# RecX minibinder: interface notes, candidate by candidate

The target is RecX, a bacterial regulatory protein best known for restraining the recombinase RecA. The sequence used here may be one domain of the full protein.

Target sequence: MSEETDAITRIVPDRRRPDRLLIERNGLPWLRLSALRISELDVRTGEVLTPERRARLEHAAAVEEAIEAALRLLAARPRSEAELARRLRQKGFRDAVVQEVMTKLRALGYVDDRAFVAFWVAQRRTSRPRGIAALRQELRAKGITDELIEAAVTHDAEEEFSAALALAQKHLGRLQQHDRVTQERRVIGLLQRRGFSWSVIRRVVREVFSGKAGDDDFPLAD

The binder is a 63-residue minibinder made of three helices, and it starts from this design.

Starting design: MDIDNMNFEELFKELQEIVEKYKKDKPKLKKHLEKFLKAVEKRDDKDAKRIKMIVFQNLFVIA

Predicted complex (target, then binder):
Amino acid sequence: MSEETDAITRIVPDRRRPDRLLIERNGLPWLRLSALRISELDVRTGEVLTPERRARLEHAAAVEEAIEAALRLLAARPRSEAELARRLRQKGFRDAVVQEVMTKLRALGYVDDRAFVAFWVAQRRTSRPRGIAALRQELRAKGITDELIEAAVTHDAEEEFSAALALAQKHLGRLQQHDRVTQERRVIGLLQRRGFSWSVIRRVVREVFSGKAGDDDFPLAD
Amino acid sequence: MDIDNMNFEELFKELQEIVEKYKKDKPKLKKHLEKFLKAVEKRDDKDAKRIKMIVFQNLFVIA
């Protein structure tokens, strides 16, 4: 009669991740955990593992992997809570792991939807201008509450016109080799795809192309 | 010791010493990790970015 003991057999520095230790179970690689977490959970060589202890350590390792993934995503740019949680689920982390990570990140101030909205609105005003309706839709797709959207995205027709005009003038600089009809069509198409209102688009076209034949015949075709 | 000129291996050694010294005292560990983070805060090089990531992970663990 033989019995199989489930035990931690070795804890050694990890070759890839200097901030991690490799835990071997029954002589085989099992989990990687930070030295701090190993100390906090009192993980010891020779420890016999109950199913409950094994699950707890597996959960702790998953949480540390998920926080690393989250911090990499946040290092690239600010992200909304909804986007970050979605990206973690897409990487295969279970809901319990994702929820624990999101709770701690929020408490630590590492994710903040108010800060994300400020970033997104500022970026869209300078590098990727959008009409007000499109900007609101983008923020909703990022999971931002209507309350935060209303507070951050104001209705300002002159600001929307200024953004559209700047975008059109920049784009037109790349179209100097094309005739006016093509320039108008491409400018209108760009502004439509960016979600600017029709009244704003008409103002921009009039402003940019004034004095040319057909100004009053601005095409409104669907 | 000039933290502004340390490479990753030197920064990691400093971080390891902080963690080992204070691993049983979470409030002191948090304080020294935040102090270390502030000391490298202005650096934007690859080594500094890498060490900041590890400091953030440690702060998460002890939160």

The site on the target is mostly helical. Leu36, Arg37, Ser39 and Glu40 form one patch. Val63, Glu64, Ile67, Glu68, Leu71, Arg72 and Ala75 line a second helix, and Glu100, Val101, Lys104, Leu105 and Leu108 a third. Loop residues Arg16 to Asp19, Ser34 and Tyr110 complete the site. It is therefore a greasy surface with charged residues scattered through it.

In the starting design, binder helix 3 supplies most of the contacts. Phe60 sits among target Val63, Ile67, Val101, Lys104, Leu105 and Leu108. Helix 1 reaches Pro18 and Asp19 through Phe8 and Phe12, while helix 2 brings Leu29 to Leu36 and Lys26 to Glu40. Structures and binding changes alike come from a structure-prediction model's calculations, not from the lab. Each candidate below is built on the incumbent, the best design so far.

**Candidate 1.** This candidate combines three substitutions: lysine 24 to arginine, leucine 29 to tyrosine and phenylalanine 60 to leucine. In the incumbent, binder Lys24 only grazes target Ser39, Leu29 rests against Leu36, and Phe60 fills the pocket between Val63 and Leu108. The model suggests that the trio leaves affinity for the target much lower than before, so the incumbent stays. The binder no longer docks in a position the model trusts, which leaves no new contacts to read. One possible reason is that leucine fills less of the pocket than phenylalanine, but the three changes cannot be separated.

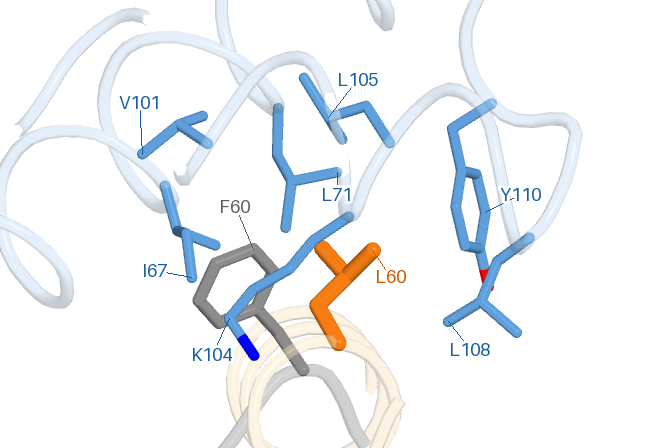
Close-up of phenylalanine 60 to leucine, with the old side chain in gray, the new one in orange and target residues in blue, including Ile67, Val101, Lys104, Leu105 and Leu108. In every panel, a dashed line is a polar contact in that particular model; some don't hold up in repeat predictions, and the text doesn't count them.

**Candidate 2.** Here leucine 29 becomes tryptophan, leucine 59 becomes tryptophan and phenylalanine 60 becomes tyrosine. Leu29 lies on target Leu36, Leu59 has only marginal contact with Tyr110, and Phe60 occupies the same pocket as before. The combination, compared with the incumbent, is predicted to reduce affinity for the target severely, and it is not carried forward. Again the model finds no dependable docking. Two tryptophans add considerable bulk, which may be hard to accommodate, though no single substitution can be blamed.

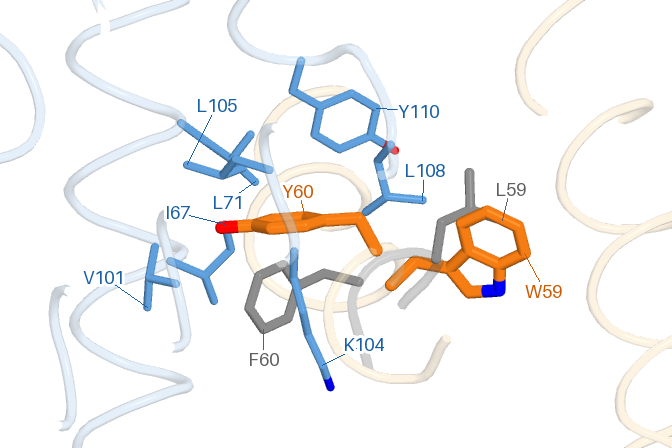
Close-up of phenylalanine 60 to tyrosine and leucine 59 to tryptophan, laid onto the earlier design's pose, near target Ile67, Leu105, Leu108 and Tyr110.

**Candidate 3.** A single substitution, phenylalanine 12 to tyrosine, changes helix 1 where Phe12 lies against target Pro18 and Asp19. Logged: phenylalanine 12 to tyrosine. Predicted affinity for the target: worsened. The incumbent remains. Tyr12 keeps both neighbours and its side chain gains a hydrogen bond to the backbone of Pro18, while binder Gln57 loses its hydrogen bond to Arg20. Perhaps the added polar group costs more at this greasy contact than its new bond returns.

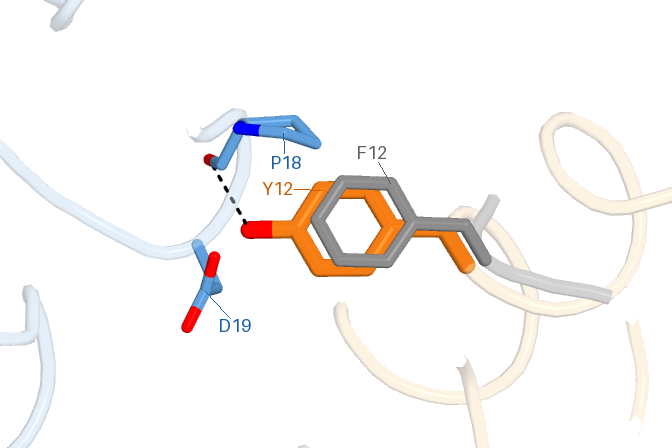
Close-up of phenylalanine 12 to tyrosine beside target Pro18 and Asp19.

**Candidate 4.** Three substitutions come together: phenylalanine 8 to glutamate, arginine 50 to methionine and phenylalanine 60 to leucine. Phe8 covers target Pro18, Arg50 lightly brushes the same proline, and Phe60 fills the main pocket. For this variant, binding to the target probably persists about unchanged, and the incumbent is kept. Glu8 and Met50 have no steady contact. Leu60 touches Ile67, Leu71, Lys104, Leu105, Leu108 and Tyr110, but no longer Val63 or Val101. The backbones of binder residues 60, 61 and 63 now hydrogen-bond to Lys104, and Gln57 bonds to Arg17. These gains may offset the lost contacts.

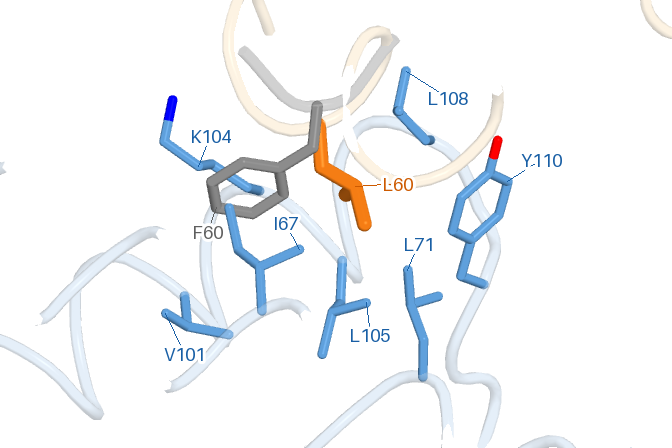
Close-up of phenylalanine 60 to leucine, with target Ile67, Leu71, Lys104, Leu105, Leu108 and Tyr110 among the residues drawn.

**Candidate 5.** Lysine 23 becomes serine, leucine 59 becomes arginine and alanine 63 becomes valine. Lys23 skims target Leu36 and Ser39, Leu59 has a faint contact with Tyr110, and Ala63 sits against Leu108. The model suggests that these substitutions leave affinity for the target much lower than before, and the incumbent stands. No reliable docked arrangement emerges. Placing a charged arginine at position 59, near a largely greasy part of the target, is one plausible cause, but the set does not isolate it.

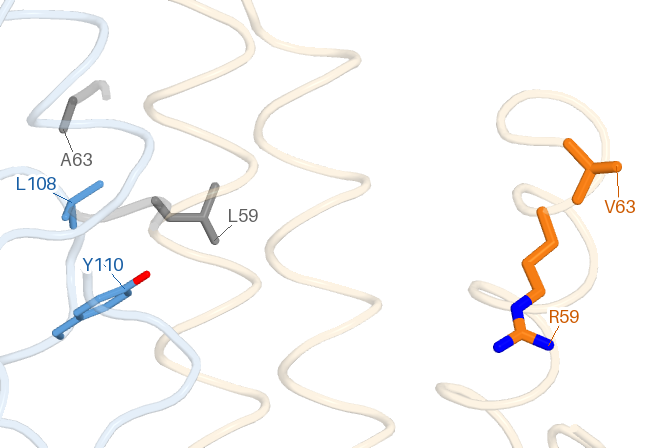
Close-up of alanine 63 to valine and leucine 59 to arginine, laid onto the earlier design's pose, near target Leu108 and Tyr110.

**Candidate 6.** The substitutions are lysine 26 to asparagine, arginine 50 to asparagine and methionine 53 to glutamate. Lys26 forms a salt bridge with target Glu40, Arg50 is at the edge of Pro18, and Met53 packs against Leu71 and Arg72. The combination, compared with the incumbent, is predicted to reduce affinity for the target by a wide margin, so nothing is carried forward. The binder's placement becomes uncertain. Asparagine cannot replace the charge pairing with Glu40, and glutamate is a poor match for Leu71; either may contribute.

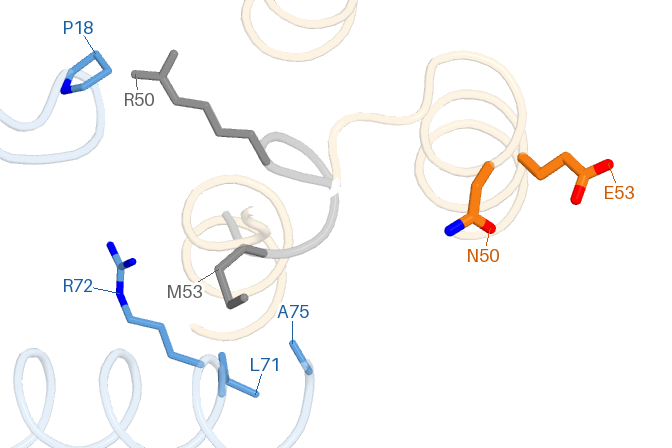
Close-up of methionine 53 to glutamate and arginine 50 to asparagine, laid onto the earlier design's pose, near target Pro18, Leu71 and Arg72.

**Candidate 7.** Lysine 26 becomes tyrosine, methionine 53 becomes tyrosine and valine 61 becomes lysine. Lys26 pairs with target Glu40, Met53 covers Leu71 and Arg72, and Val61 lies on Leu36 and Arg37. Logged: all three substitutions together. Predicted affinity for the target: much worsened. The incumbent stays, and the model offers no trustworthy pose for the variant. Lysine 61 would bring positive charge towards Arg37, which may hurt, although the other two changes could matter as much.

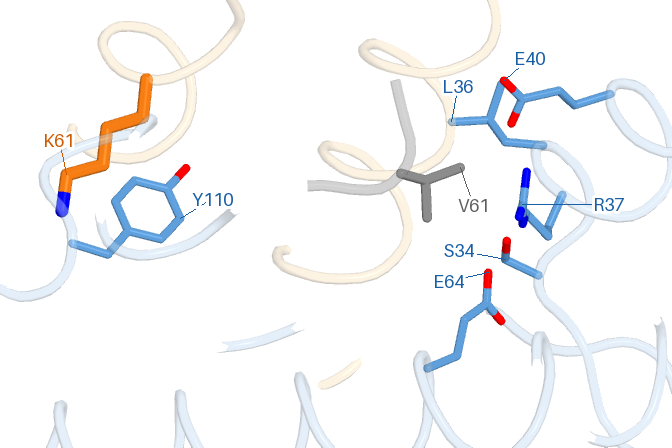
Close-up of valine 61 to lysine, laid onto the earlier design's pose, near target Leu36, Arg37, Glu40 and Glu64.

**Candidate 8.** Asparagine 58 becomes tyrosine, phenylalanine 60 becomes tyrosine and valine 61 becomes isoleucine. Asn58 touches target Leu36, Phe60 fills the pocket, and Val61 meets Leu36 and Arg37. For this variant, binding to the target probably improves, and it becomes the new incumbent. Tyr58 and Ile61 both lie on Leu36. Tyr60 keeps every pocket contact of Phe60, and the backbones of residues 60 and 63 gain hydrogen bonds to Lys104. Greasier side chains beside Leu36 may help, but the credit belongs to the trio.

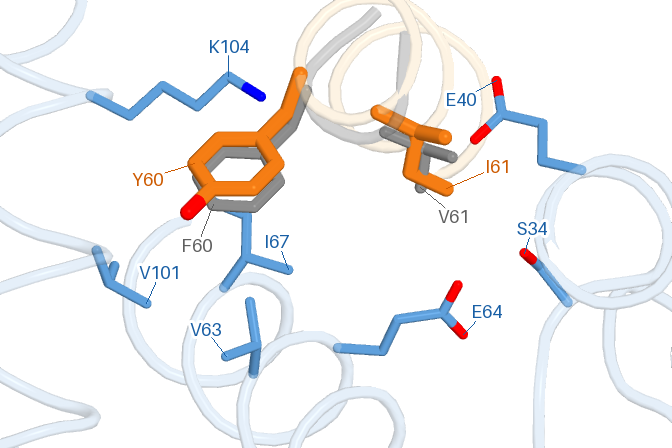
Close-up of phenylalanine 60 to tyrosine and valine 61 to isoleucine, with target Val63, Glu64, Ile67, Val101 and Lys104 among the residues drawn.

**Candidate 9.** Lysine 26 becomes glutamate, phenylalanine 56 becomes histidine and isoleucine 61 becomes glutamate. Lys26 pairs with target Glu40, Phe56 packs against Leu71 and Tyr110, and Ile61 covers Leu36. The model suggests that these substitutions leave affinity for the target much lower than before, and the incumbent is retained. This time the pose is readable. Glu26 sits close to Glu40 and Glu61 close to Glu64, two pairs of like charges. Glu61 does bond to Ser34, His56 bonds to Tyr110, and Gln57 shifts towards Glu64 and Ile67. Charge repulsion is the likeliest reading, with the shares of the three changes unresolved.

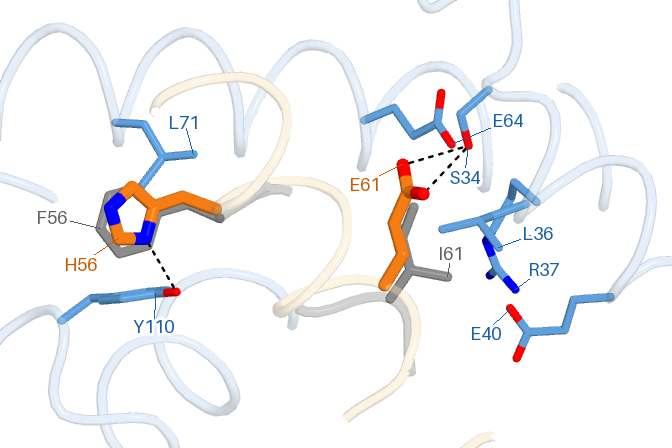
Close-up of isoleucine 61 to glutamate and phenylalanine 56 to histidine, near target Ser34, Leu36, Glu64, Leu71 and Tyr110.

**Candidate 10.** Lysine 23 to asparagine is a lone substitution in the loop before helix 2, where Lys23 has only slight contact with target Ser39. Lysine 23 to asparagine, compared with the incumbent, is predicted to preserve affinity for the target, more or less. It is not adopted. Asn23 makes no lasting contact, and since little was there to lose, a near-neutral result is unsurprising.

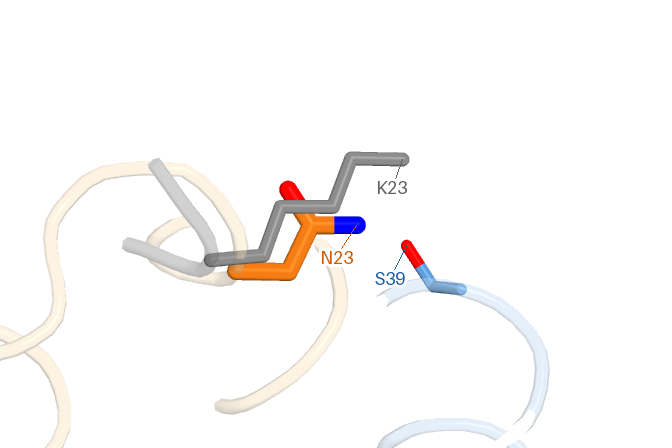
Close-up of lysine 23 to asparagine near target Ser39.

**Candidate 11.** Leucine 29 to glutamate is tested alone. Leu29, on helix 2, rests on target Leu36. Logged: leucine 29 to glutamate. Predicted affinity for the target: much worsened. The incumbent stays. The model loses confidence in the docking altogether. A negative charge in place of a greasy side chain facing Leu36 is a likely cause, and here no other substitution clouds the picture.

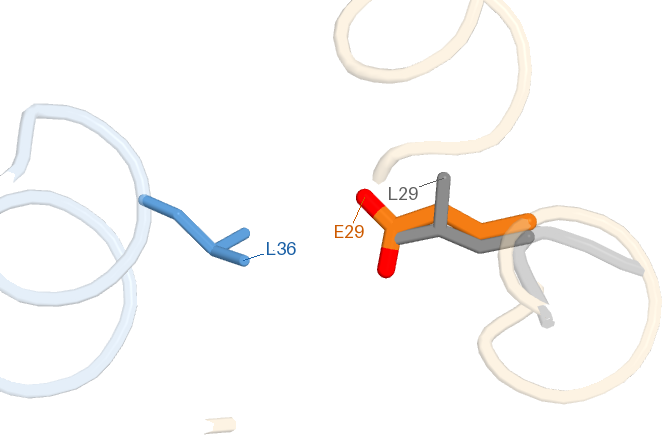
Close-up of leucine 29 to glutamate, laid onto the earlier design's pose, near target Leu36.

**Candidate 12.** Tyrosine 58 to leucine revisits a helix 3 position where Tyr58 packs against target Leu36. For the tyrosine 58 to leucine variant, binding to the target probably persists roughly unchanged, so the incumbent is kept. Leu58 reaches Leu36 only weakly. Leucine is still greasy, which may be enough at this spot.

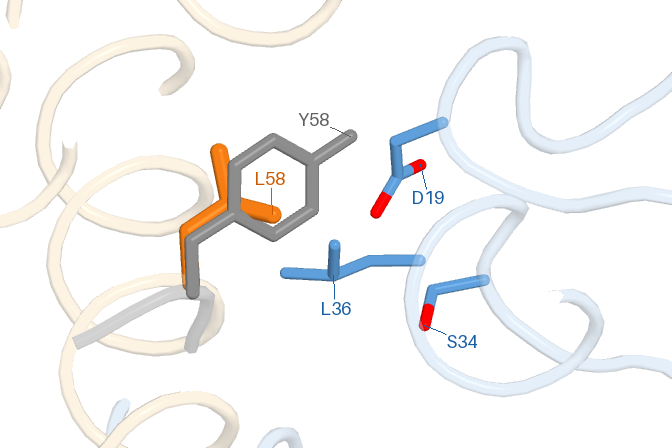
Close-up of tyrosine 58 to leucine near target Asp19, Ser34 and Leu36.

**Candidate 13.** Glutamine 57 to lysine is a single substitution in the middle of helix 3. Gln57 hydrogen-bonds to target Arg20 and lies along Glu68. The model suggests that glutamine 57 to lysine leaves affinity for the target higher than before, and the variant becomes the incumbent. Lys57 forms salt bridges with Asp19 and Glu68 and also packs on Ile67, although it comes near the like-charged Arg17. Pairing a positive charge with two acidic residues probably outweighs that one unfavourable neighbour.

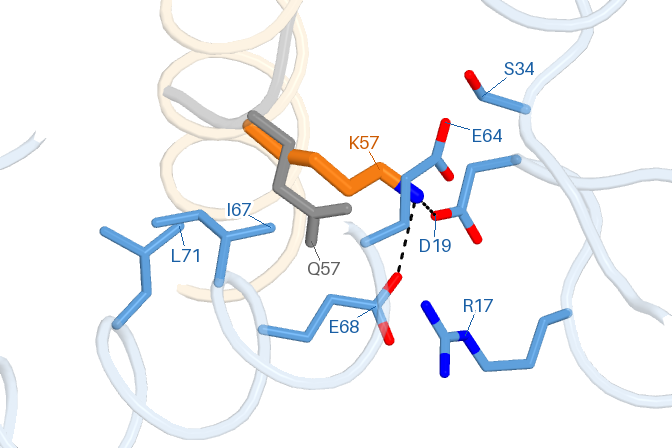
Close-up of glutamine 57 to lysine, with target Arg17, Asp19, Ile67 and Glu68 among the residues drawn.

**Candidate 14.** Phenylalanine 56 to leucine trims an aromatic ring that packs against target Leu71 and Tyr110; the backbone of residue 56 also hydrogen-bonds to Tyr110. Phenylalanine 56 to leucine, compared with the incumbent, is predicted to preserve affinity for the target, within a small margin. It is not carried forward. Leu56 keeps the same contacts, backbone bond included, which suggests that a greasy side chain suffices without the ring.

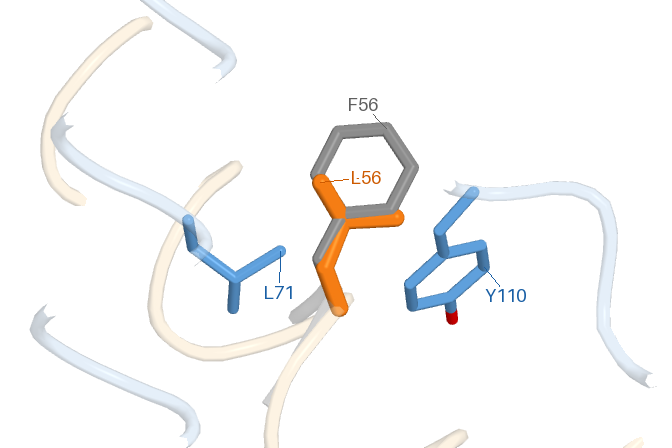
Close-up of phenylalanine 56 to leucine near target Leu71 and Tyr110.

**Candidate 15.** Isoleucine 62 to tyrosine falls near the end of helix 3, where Ile62 packs against target Leu36. Logged: isoleucine 62 to tyrosine. Predicted affinity for the target: much worsened. The incumbent holds. Tyr62 still lies on Leu36, and the only listed loss is the contact between binder Ile61 and Glu64. That seems too little to explain so large a drop; the extra bulk of tyrosine may be involved, but the contacts do not show how.

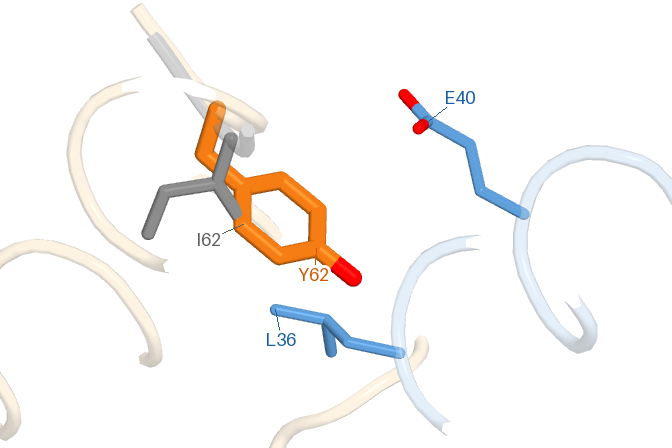
Close-up of isoleucine 62 to tyrosine near target Leu36 and Glu40.

**Candidate 16.** Glutamate 17 becomes lysine, lysine 23 becomes leucine and arginine 50 becomes glutamate. Glu17 has no steady target contact, Lys23 barely meets Ser39, and Arg50 has slight contact with Arg16 and Pro18. For this variant, binding to the target probably deteriorates sharply, and the incumbent is unchanged. The model cannot place the binder with confidence. Such weak starting contacts do not explain the fall, and the three substitutions cannot be told apart.

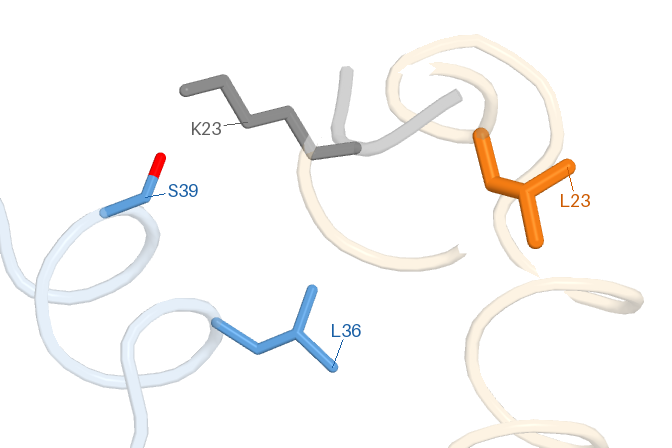
Close-up of lysine 23 to leucine, laid onto the earlier design's pose, near target Leu36 and Ser39.

**Candidate 17.** Phenylalanine 12 to leucine returns to the helix 1 contact with target Pro18 and Asp19. The model suggests that phenylalanine 12 to leucine leaves affinity for the target about where it was, and the incumbent stays. Leu12 keeps both neighbours. The side chain of binder Gln16 gains a hydrogen bond to the backbone of Pro18, while Phe8 loses its contact with that proline. A smaller greasy residue apparently serves here.

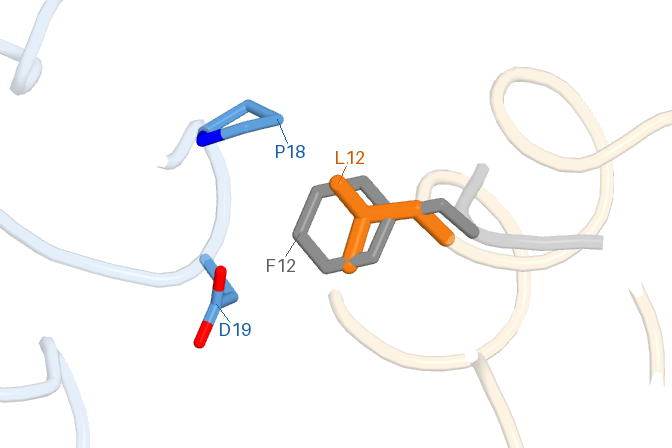
Close-up of phenylalanine 12 to leucine near target Pro18 and Asp19.

**Candidate 18.** Histidine 32 to phenylalanine changes a helix 2 residue with no steady target contact. Histidine 32 to phenylalanine, compared with the incumbent, is predicted to preserve affinity for the target, near enough. It is not adopted. Phe32 makes no steady contact either, in keeping with a position outside the interface.

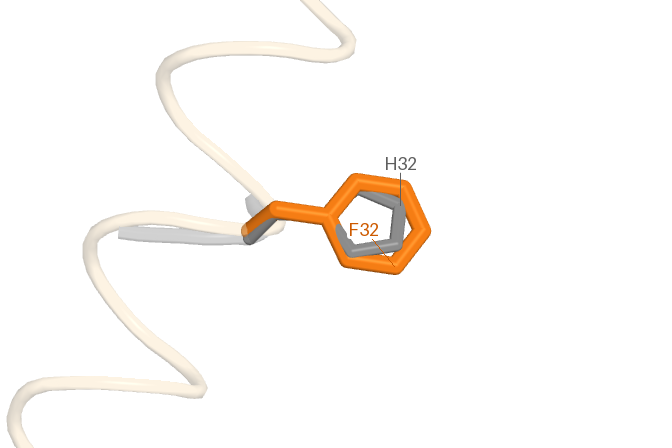
Close-up of histidine 32 to phenylalanine, with no target residue close enough to be drawn.

## The best design

The overall best is candidate 13. It differs from the starting design by lysine 57, tyrosine 58, tyrosine 60 and isoleucine 61, and its predicted binding is far stronger than the start's.

Final design: MDIDNMNFEELFKELQEIVEKYKKDKPKLKKHLEKFLKAVEKRDDKDAKRIKMIVFKYLYIIA

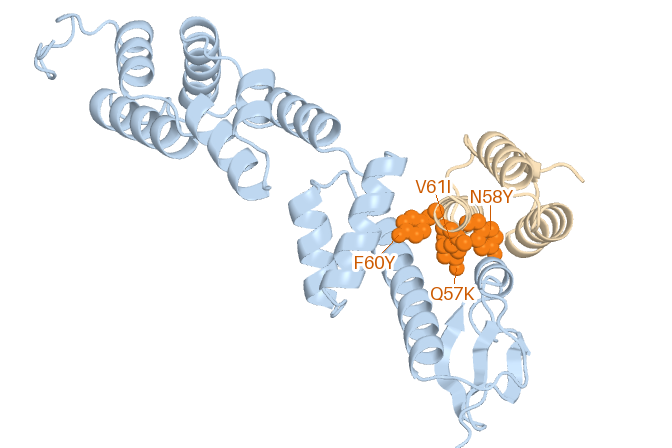
The whole final complex, with the target in pale blue, the binder in pale orange and the side chains that differ from the start as orange spheres.

## What this target wants from a binder

The predictions favor a binder whose third helix carries most of the interface. Position 60 needs a large greasy or aromatic side chain for the pocket between target Val63 and Leu108. Tyrosine sits there in the best design, though it was never tested alone, and leucine held level in one combination and failed in another.

Around target Leu36, the predictions favor leucine at 29 and isoleucine at 62; glutamate at 29 and tyrosine at 62 are each costly alone. Position 58 accepts tyrosine or leucine. Isoleucine suits 61, where lysine and glutamate appear only in failed combinations.

Position 57 offers the clearest charge lesson: lysine, tested alone, is predicted to gain by meeting Asp19 and Glu68. Lysine 26 likewise pairs with Glu40, and every set that replaces it fares much worse, though always alongside other changes. Phenylalanine or leucine works at 56 and at 12, while tyrosine at 12 is unfavourable. Methionine 53 is best left in place, with the same caution about combined edits.

What to avoid, then, is acidic side chains facing Glu40, Glu64 or the greasy patch at Leu36. Positions 23 and 32 have little influence in the single substitutions tried, so they offer little to gain at the interface.